# Designing a minibinder for the IS5376 ATP-binding protein

The target is the putative ATP-binding protein of insertion sequence IS5376, from Bacillales. All structures and outcomes here are computed predictions, untested by experiment.

Target sequence: MKERIHEYCHRLHLPVMAERWSAMAEYASTHNISYSEFLFRLLEAEIVEKQARSIQTLIKLSKLPYRKTIDTFDFTAQPSVDERRIRELLTLSFIDRKENILFLGPPGIGKTHLAISIGMEAIARGYKTYFITAHDLVNQLRRADQEGKLEKKLRVFVKPTVLIIDEMGYLKLDPNSAHYLFQVIARRYEHAPIILTSNKSFGEWGEIVGDSVLATAMLDRLLHHSIIFNLKGESYRLREKRLQEEKQKDQ

Starting binder: MKYTSYEVFRFLYIEMQKLDKKDKEELAKNRLKFLDDIVDFLSKNKSIKLTAKEIENLYKDFLKKHKNISKTVKKVFDKMVKYFDR

Computed backbone of the complex, before any changes:
């Protein structure tokens, strides 16, 4: 019987139950746990582990560069950020409404932290999420096109429920390749949200893209269904340095 | 009546399509710069929409900052102000 239970658990993809059923049966016998409670504890342990493994798989596939949550974001350091509006995003209602999210502002102000935090919340709820920089997105599509594999590669950026495009404007895009970014934006338009971070104002996008008309067409689609955060203020690193200097001065 | 930043941006996009290549490129640049002014205004006022008067005032401030805008592009912005002032 013991060998059959182990075998059947593996055939049914219940590895936690296979590992723990015997020890739980001994515990139940010594603690007078009902048959229903015994079954419930085994099933609950299995479900929790399957959910954790599913989330770990989604995190791995997402290509997130690090794992930050909203709990580690200091809203007092960023008063231009409306905490209530950010927590509204964490309900993920923007996914159903197919609304893009744009975080604009100087480098080091927390734009990427906020974008990653929303991506982590989406993953925790089972949504496929993908992270890439704008420069890397364009380069990967250009290379795929050169190999005759453009459509296959486009699906990588179109298929995720949430696409995070980071660092728009950090590097100028090759003007001959900027249309690849537009193709992703156009295919996701009204189908699935983009979370985008940029250190450049919209007026600067013509130079980043190398074509003001193309930049305008991109933004026409990005902005149609969008939530925009224009972040201002002191970078975290500069804030920490200033606070250290103030403590020394007060002494 | 209140308007989204996208409605203003879209109006200028439609008018841009009616222009020749040179004027189209100039309007495209100024349309993007004007969008920056709109986004800054909405952020400062913790608002998501603009009144017709606010659009007009933003345009007046925009002209003070950008003195080298052609007559053709100015006519498009004048048309924008008239369009949203209904």
């Amino acid at each position: 019987m013991k060998e059959r239970i182990h075998e059947y658990c593996h055939r049914l993809h219940l590895p936690v139950m296979a590992e723990r059923w015997s020890a739980m049966a001994e515990y139940a016998s010594t603690h007078n746990i009902s048959y229903s409670e015994f079954l419930f504890r085994l099933l609950e342990a299995e479900i929790v582990e399957k959910q954790a493994r599913s989330i770990q798989t989604l995190i791995k596939l997402s290509k997130l560069p690090y794992r930050k949550t909203i709990d580690t974001f200091d809203f007092t350091a960023q008063p231009s950020v409306d905490e209530r509006r950010i927590r509204e995003l964490l309900t993920l209602s923007f996914i159903d409404r197919k609304e893009n999210i744009l975080f604009l502002g100087p480098p080091g102000i927390g734009k990427t932290h906020l974008a990653i935090s929303i991506g982590m919340e989406a993953i925790a709820r089972g949504y496929k999420t993908y992270f890439i920089t704008a420069h890397d997105l364009v380069n990967q599509l250009r290379r795929a096109d050169q190999e005759g594999k453009l459509e296959k590669k486009l699906r990588v950026f179109v298929k995720p429920t949430v696409l995070i495009i980071d660092e728009m404007g950090y590097l100028k895009l090759d003007p001959n390749s900027a249309h690849y970014l537009f193709q992703v934006i156009a295919r996701r338009y009204e189908h699935a949200p983009i979370i985008l971070t940029s250190n450049k104002s919209f007026g600067e996008w013509g130079e980043i893209v190398g074509d003001s008309v193309l930049a305008t067409a991109m933004l026409d689609r990005l902005l149609h269904h969008s939530i925009i955060f224009n972040l201002k203020g002191e970078s975290y690193r500069l804030r920490e340095k200033r606070l250290q200097e103030e403590k020394q001065k007060d002494q | 009546m209140k308007y989204t930043s996208y409605e203003v941006f879209r109006f200028l996009y439609i008018e841009m399509q009616k222009l020749d290549k040179k004027d189209k490129e100039e309007l495209a640049k100024n349309r993007l710069k004007f969008l920056d002014d709109i986004v800054d205004f909405l952020s400062k006022n913790k608002s998501i929409k603009l009144t017709a008067k606010e659009i007009e005032n933003l345009y007046k401030d925009f002209l003070k900052k950008h003195k080298n805008i052609s007559k053709t592009v100015k006519k498009v912005f004048d048309k924008m102000v008239k369009y949203f002032d209904r």

The binder has 86 residues, so residues numbered above 100 belong to the target. Its first two helices lie against the target helix spanning Ser212 to His224, with Arg10 and Arg31 forming salt bridges to Asp220. The second also reaches Ser201, Phe202 and a neighbouring strand. Each trial modifies the best design so far, called the reference.

## Trial 1

Problem: Helix 2 takes leucine in place of Lys24, which rests on Val213, and glycine in place of Ala28, which rests on Ser212. What happens?

Solution: Predicted binding is sharply reduced, and the reference stays. No reliable pose emerges. Glycine may loosen the helix, though either replacement could be responsible.

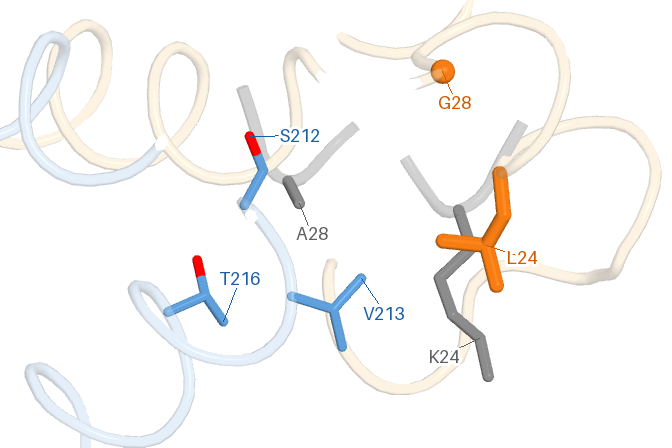
Gly28 and Leu24, overlaid on the earlier pose near Ser212, Val213 and Thr216, with old side chains gray, new ones orange and target residues blue. Throughout, dashed lines are the polar contacts of just the one model drawn; the description keeps to bonds found in a majority of the models.

## Trial 2

Problem: Binder Tyr6 hydrogen-bonds to Asp220 and lies against Leu223 and His224; Leu35 touches Phe202. What follows from proline in place of Tyr6 and tyrosine in place of Leu35?

Solution: Predicted binding is essentially unchanged, so neither is kept. Pro6 loses Asp220, while Tyr35 adds Leu223 and Ile228, perhaps compensating.

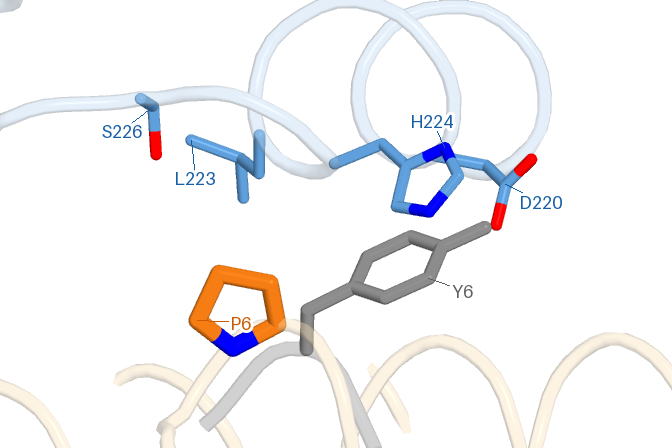
Proline in place of Tyr6, beside target Asp220, Leu223 and His224.

## Trial 3

Problem: Consider leucine in place of Lys29, which grazes Ser212, and serine in place of Asp36, which hydrogen-bonds to Ser201 and the backbone of Phe202 and Gly203. How does the binder fare?

Solution: The pair is predicted to be harmless, but is not adopted. Leu29 still grazes Ser212, and Ser36 holds only Ser201. A new backbone hydrogen bond between binder Leu32 and Gly203 may offset the loss.

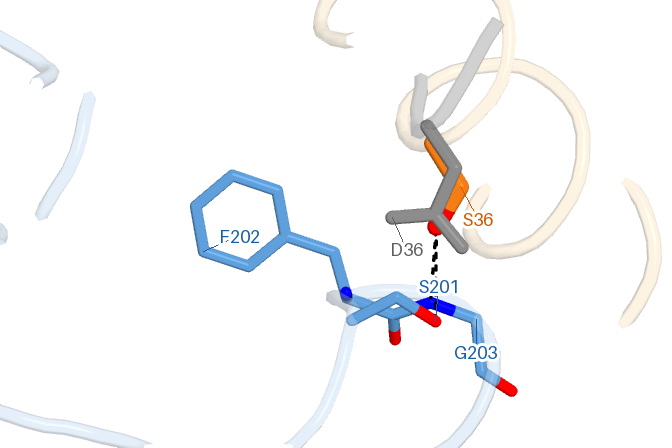
Serine in place of Asp36, near target Ser201, Phe202 and Gly203.

## Trial 4

Problem: Phe9 in helix 1 contacts Leu219, Asp220 and Leu223, and Leu32 in helix 2 contacts Phe202. What about isoleucine in place of Phe9 and valine in place of Leu32?

Solution: This design is less likely to bind, by the model, and is dropped. Its placement is uncertain. Both side chains are smaller and branch near the backbone, so they may fill the hydrophobic interface poorly.

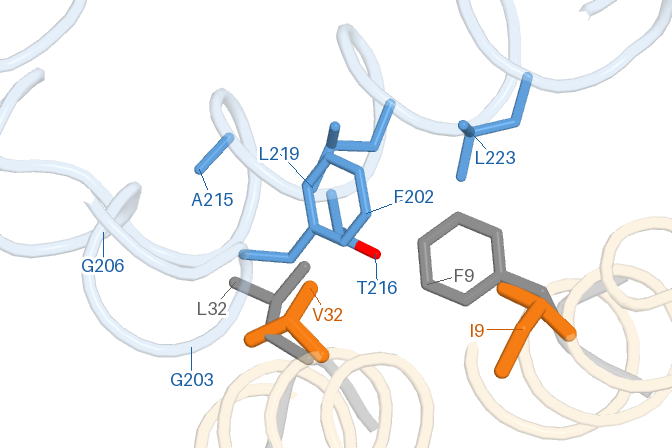
Val32 and Ile9, with target Phe202, Leu219 and Leu223.

## Trial 5

Problem: The binder receives glutamate in place of Asp40, which pairs with Lys232, and glutamate in place of Ile48, a loop residue without lasting target contact. What is the effect?

Solution: The predicted effect is strongly positive, and this becomes the reference. Glu40 keeps the salt bridge and adds a hydrogen bond to Asn230, while Glu48 stays clear of the target. Longer reach may help, but one added bond hardly explains so large a gain.

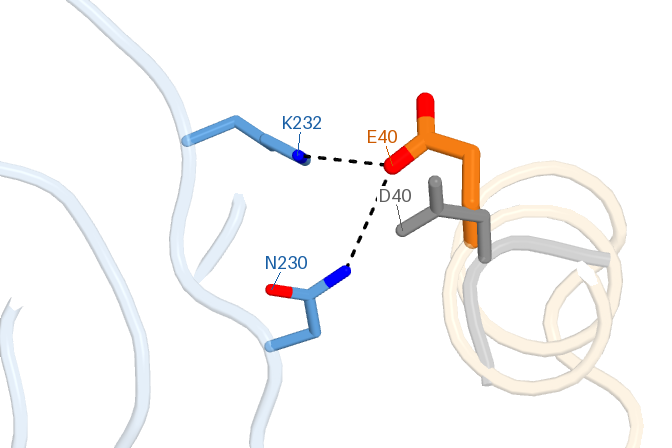
Glutamate in place of Asp40, beside target Asn230 and Lys232.

## Trial 6

Problem: In helix 2, Glu25 brushes Ser212 and Val213, and Leu35 leans on Phe202. What comes of aspartate in place of Glu25 and alanine in place of Leu35?

Solution: Predicted binding is improved, and both carry forward. Each keeps its contacts, while binder Leu32 gains Phe202 and Ala215, and Phe9 loses Leu219 and Asp220. The smaller alanine may let the helices settle differently.

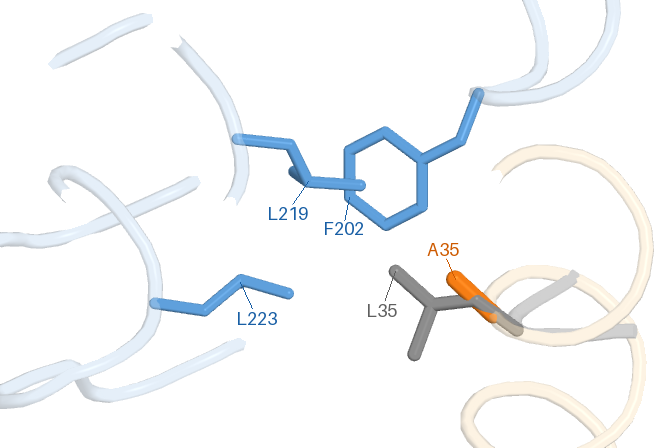
Alanine in place of Leu35, near target Phe202, Leu219 and Leu223.

## Trial 7

Problem: Try glycine in place of Tyr6, now lying against Asp220, Leu223 and His224, and alanine in place of Asn30, which has no stable target contact. Does the prediction move?

Solution: Predicted binding is about the same, and the reference stands. Ala30 makes no steady contact, and Gly6 only skims the target. Binder Arg10 now lies against Asp220 and His224, possibly covering for the missing ring.

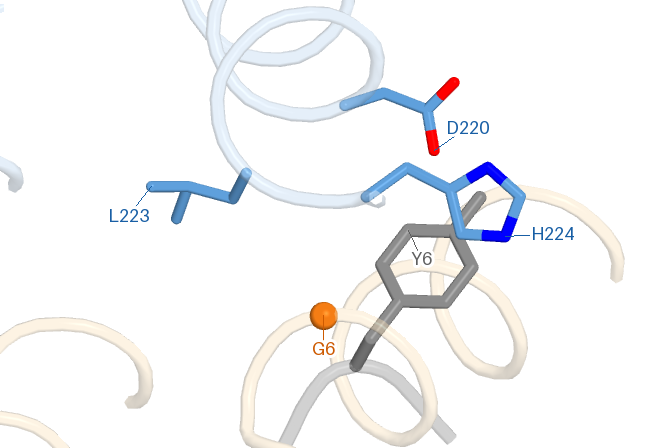
Glycine in place of Tyr6, facing target Asp220, Leu223 and His224.

## Trial 8

Problem: Binder Tyr13 covers Thr216, Ala217 and Asp220 and hydrogen-bonds to Arg221; Ala28 sits against Ser212, Val213 and Thr216. What follows from leucine in place of Tyr13 and phenylalanine in place of Ala28?

Solution: The pair is predicted to be very harmful and is discarded. The model finds no dependable pose. A ring probably crowds the space around position 28, although the two effects cannot be separated.

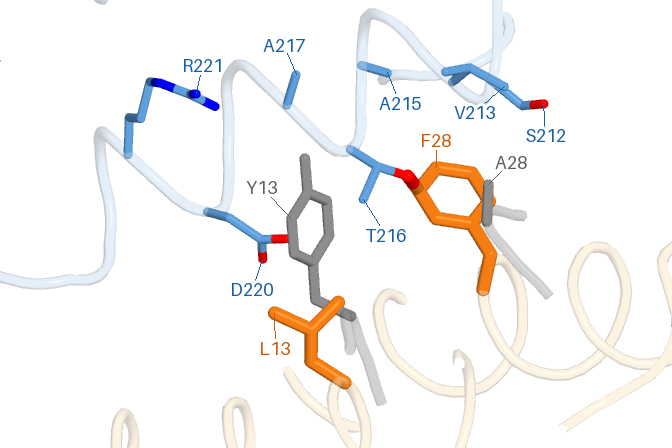
Phe28 and Leu13, along the target helix from Ser212 to Arg221.

## Trial 9

Problem: Binder Arg31 hydrogen-bonds to Thr216 and pairs with Asp220; Leu32 touches Phe202, Ala215, Thr216 and Leu219. What about methionine in place of Arg31 and phenylalanine in place of Leu32?

Solution: These replacements are expected to reduce affinity greatly, so the reference stays. Met31 merely touches Thr216, and Phe32 extends to Gly203 and Trp205. Despite its extra contacts, the ring may fit badly, or Thr216 may miss a polar partner.

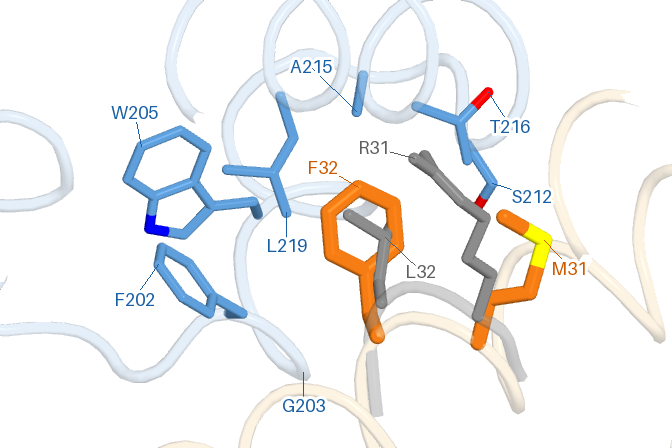
Phe32 and Met31, near target Phe202, Trp205 and Thr216.

## Trial 10

Problem: The binder takes serine in place of Met16, which rests on Thr216, and phenylalanine in place of Asp36, which bonds to Ser201 and the backbone just beyond. What results?

Solution: The design is much less likely to bind, by the model, and is set aside. No convincing pose appears. Phenylalanine cannot accept the hydrogen bonds that aspartate did, and losing methionine's packing may contribute.

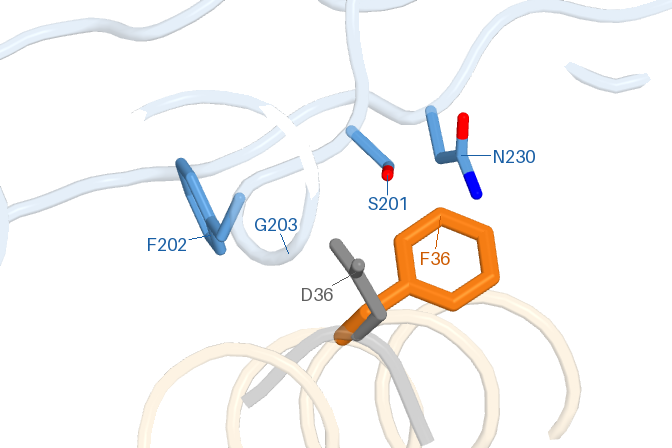
Phenylalanine in place of Asp36, near target Ser201, Phe202 and Gly203.

## Trial 11

Problem: Helix 1 receives tyrosine in place of Phe9, now touching Leu223, and glycine in place of Tyr13, which spans Thr216 to Arg221. How does it fare?

Solution: The predicted effect is positive, giving a new reference. Tyr9 hydrogen-bonds to the side chain and backbone of Thr216 and contacts Leu219, Asp220 and Leu223. This plausibly outweighs the loss of contacts at position 13 and of binder Arg10's salt bridge.

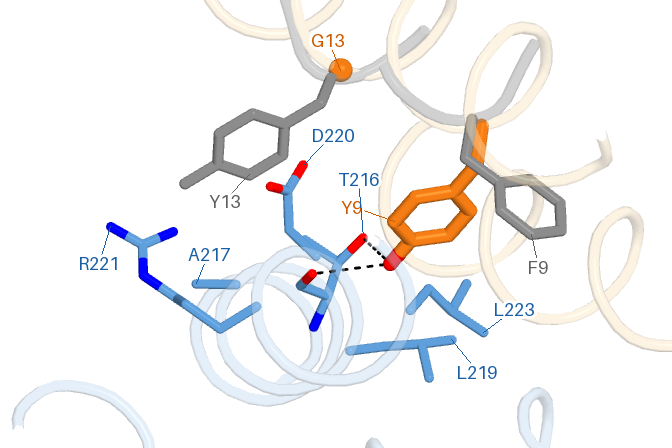
Tyr9 and Gly13, facing target Thr216, Asp220 and Arg221.

## Trial 12

Problem: Binder Gly13 has no steady target contact, while Arg31 bonds to Thr216 and Asp220. What happens with tyrosine in place of Gly13 and leucine in place of Arg31?

Solution: The pair is expected to enhance affinity, and both are kept. Tyr13 recovers its packing and its bond to Arg221, Leu31 rests on Thr216, and Arg10 pairs with Asp220 again. With Tyr9 and Arg10 serving those polar groups, Arg31 may be dispensable. That points tentatively to Phe32 in trial 9, although Tyr9 was absent then.

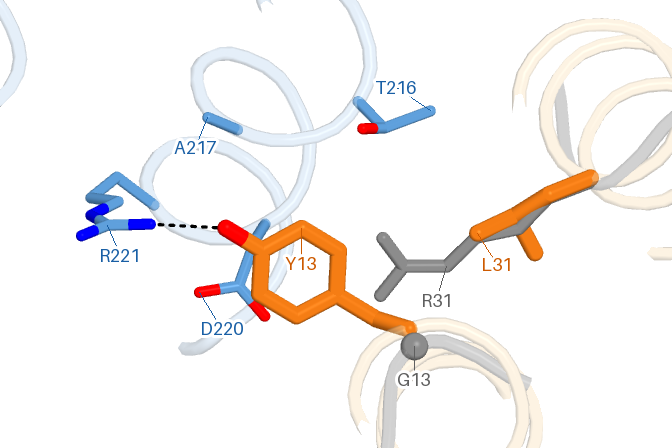
Tyr13 and Leu31, beside target Thr216, Asp220 and Arg221.

## Trial 13

Problem: Consider serine in place of Ala28, which touches Ser212 and Val213, and aspartate in place of Glu40, which bonds to Asn230 and Lys232. What changes?

Solution: The predicted effect is neutral, and neither is retained. Ser28 adds a hydrogen bond to Ser212, and Asp40 keeps both partners. Side-chain length at position 40 may therefore not explain trial 5.

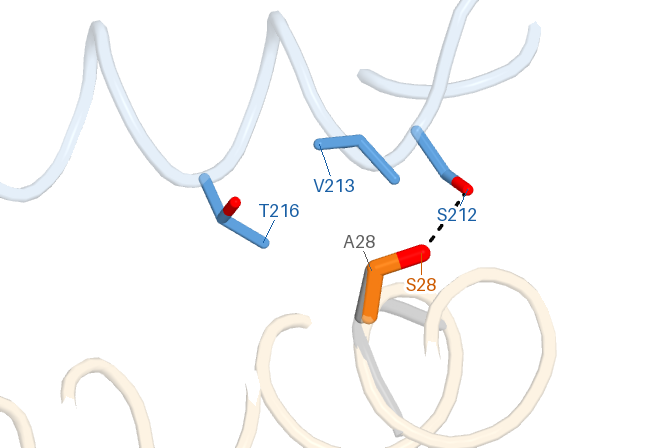
Serine in place of Ala28, near target Ser212, Val213 and Thr216.

## Trial 14

Problem: Binder Asp36 holds Ser201, Phe202 and Gly203, and Val39 touches Ile228 and Asn230. What follows from glutamate in place of Asp36 and arginine in place of Val39?

Solution: Predicted binding is roughly unchanged, leaving the reference in place. Glu36 keeps a hydrogen bond only to Phe202's backbone. Arg39 reaches Leu104 and Phe202 and bonds to Asn230, while Glu40 loses both partners. Gains and losses apparently cancel.

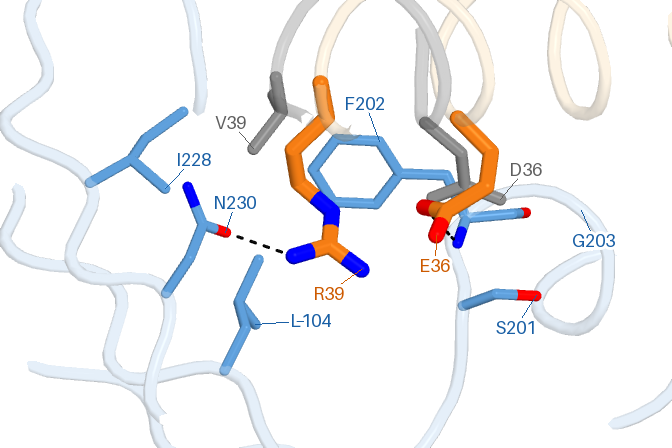
Arg39 and Glu36, near target Leu104, Phe202 and Asn230.

## Trial 15

Problem: The binder takes aspartate in place of Tyr6, which contacts Asp220, Leu223 and His224, and aspartate in place of Glu40, partner of Asn230 and Lys232. What is the result?

Solution: The replacements are predicted to be harmless, with no gain, and are not kept. Asp6 hydrogen-bonds to His224 instead of Asp220, and Asp40 loses Lys232. New bonds from binder Arg10 to Tyr189 and His224 may compensate.

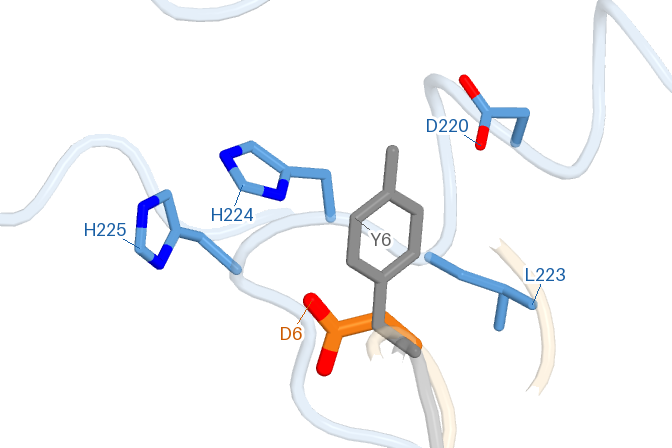
Aspartate in place of Tyr6, beside target Asp220, Leu223 and His224.

## What the predictions favor

The best design comes from trial 12: MKYTSYEVYRFLYIEMQKLDKKDKDELAKNLLKFADDIVEFLSKNKSEKLTAKEIENLYKDFLKKHKNISKTVKKVFDKMVKYFDR

It differs from the start at Tyr9, Asp25, Leu31, Ala35, Glu40 and Glu48. Its modelled interface is confident, and it is predicted to be far more likely to bind.

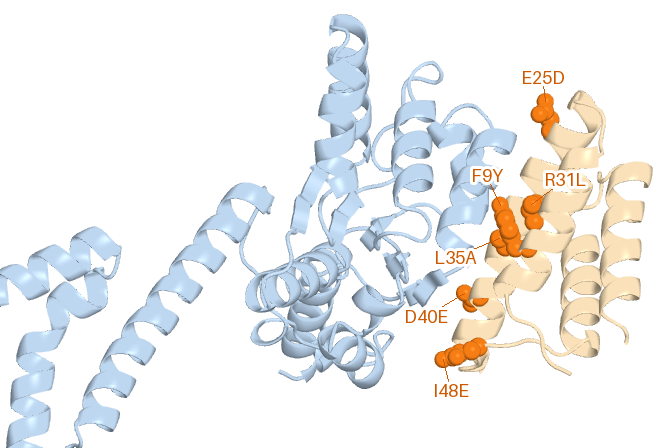
The final complex, with the target pale blue, the binder pale orange and changed side chains as orange spheres.

Against the target's helix, the predictions favor tyrosines at binder positions 9 and 13, combining packing with hydrogen bonds to Thr216 and Arg221, and Arg10 opposite Asp220. They favor a small residue at 28, such as alanine or serine, and leucines at 31 and 32 around Thr216. Position 36 suits a hydrogen-bond acceptor near Ser201 and Phe202's backbone, and position 40 an acid near Asn230 and Lys232. Position 6 is tolerant.

The predictions discourage phenylalanine at 28, 32 or 36, glycine at 28, and isoleucine at 9 with valine at 32. Every replacement came paired with another, so these individual preferences remain inferences.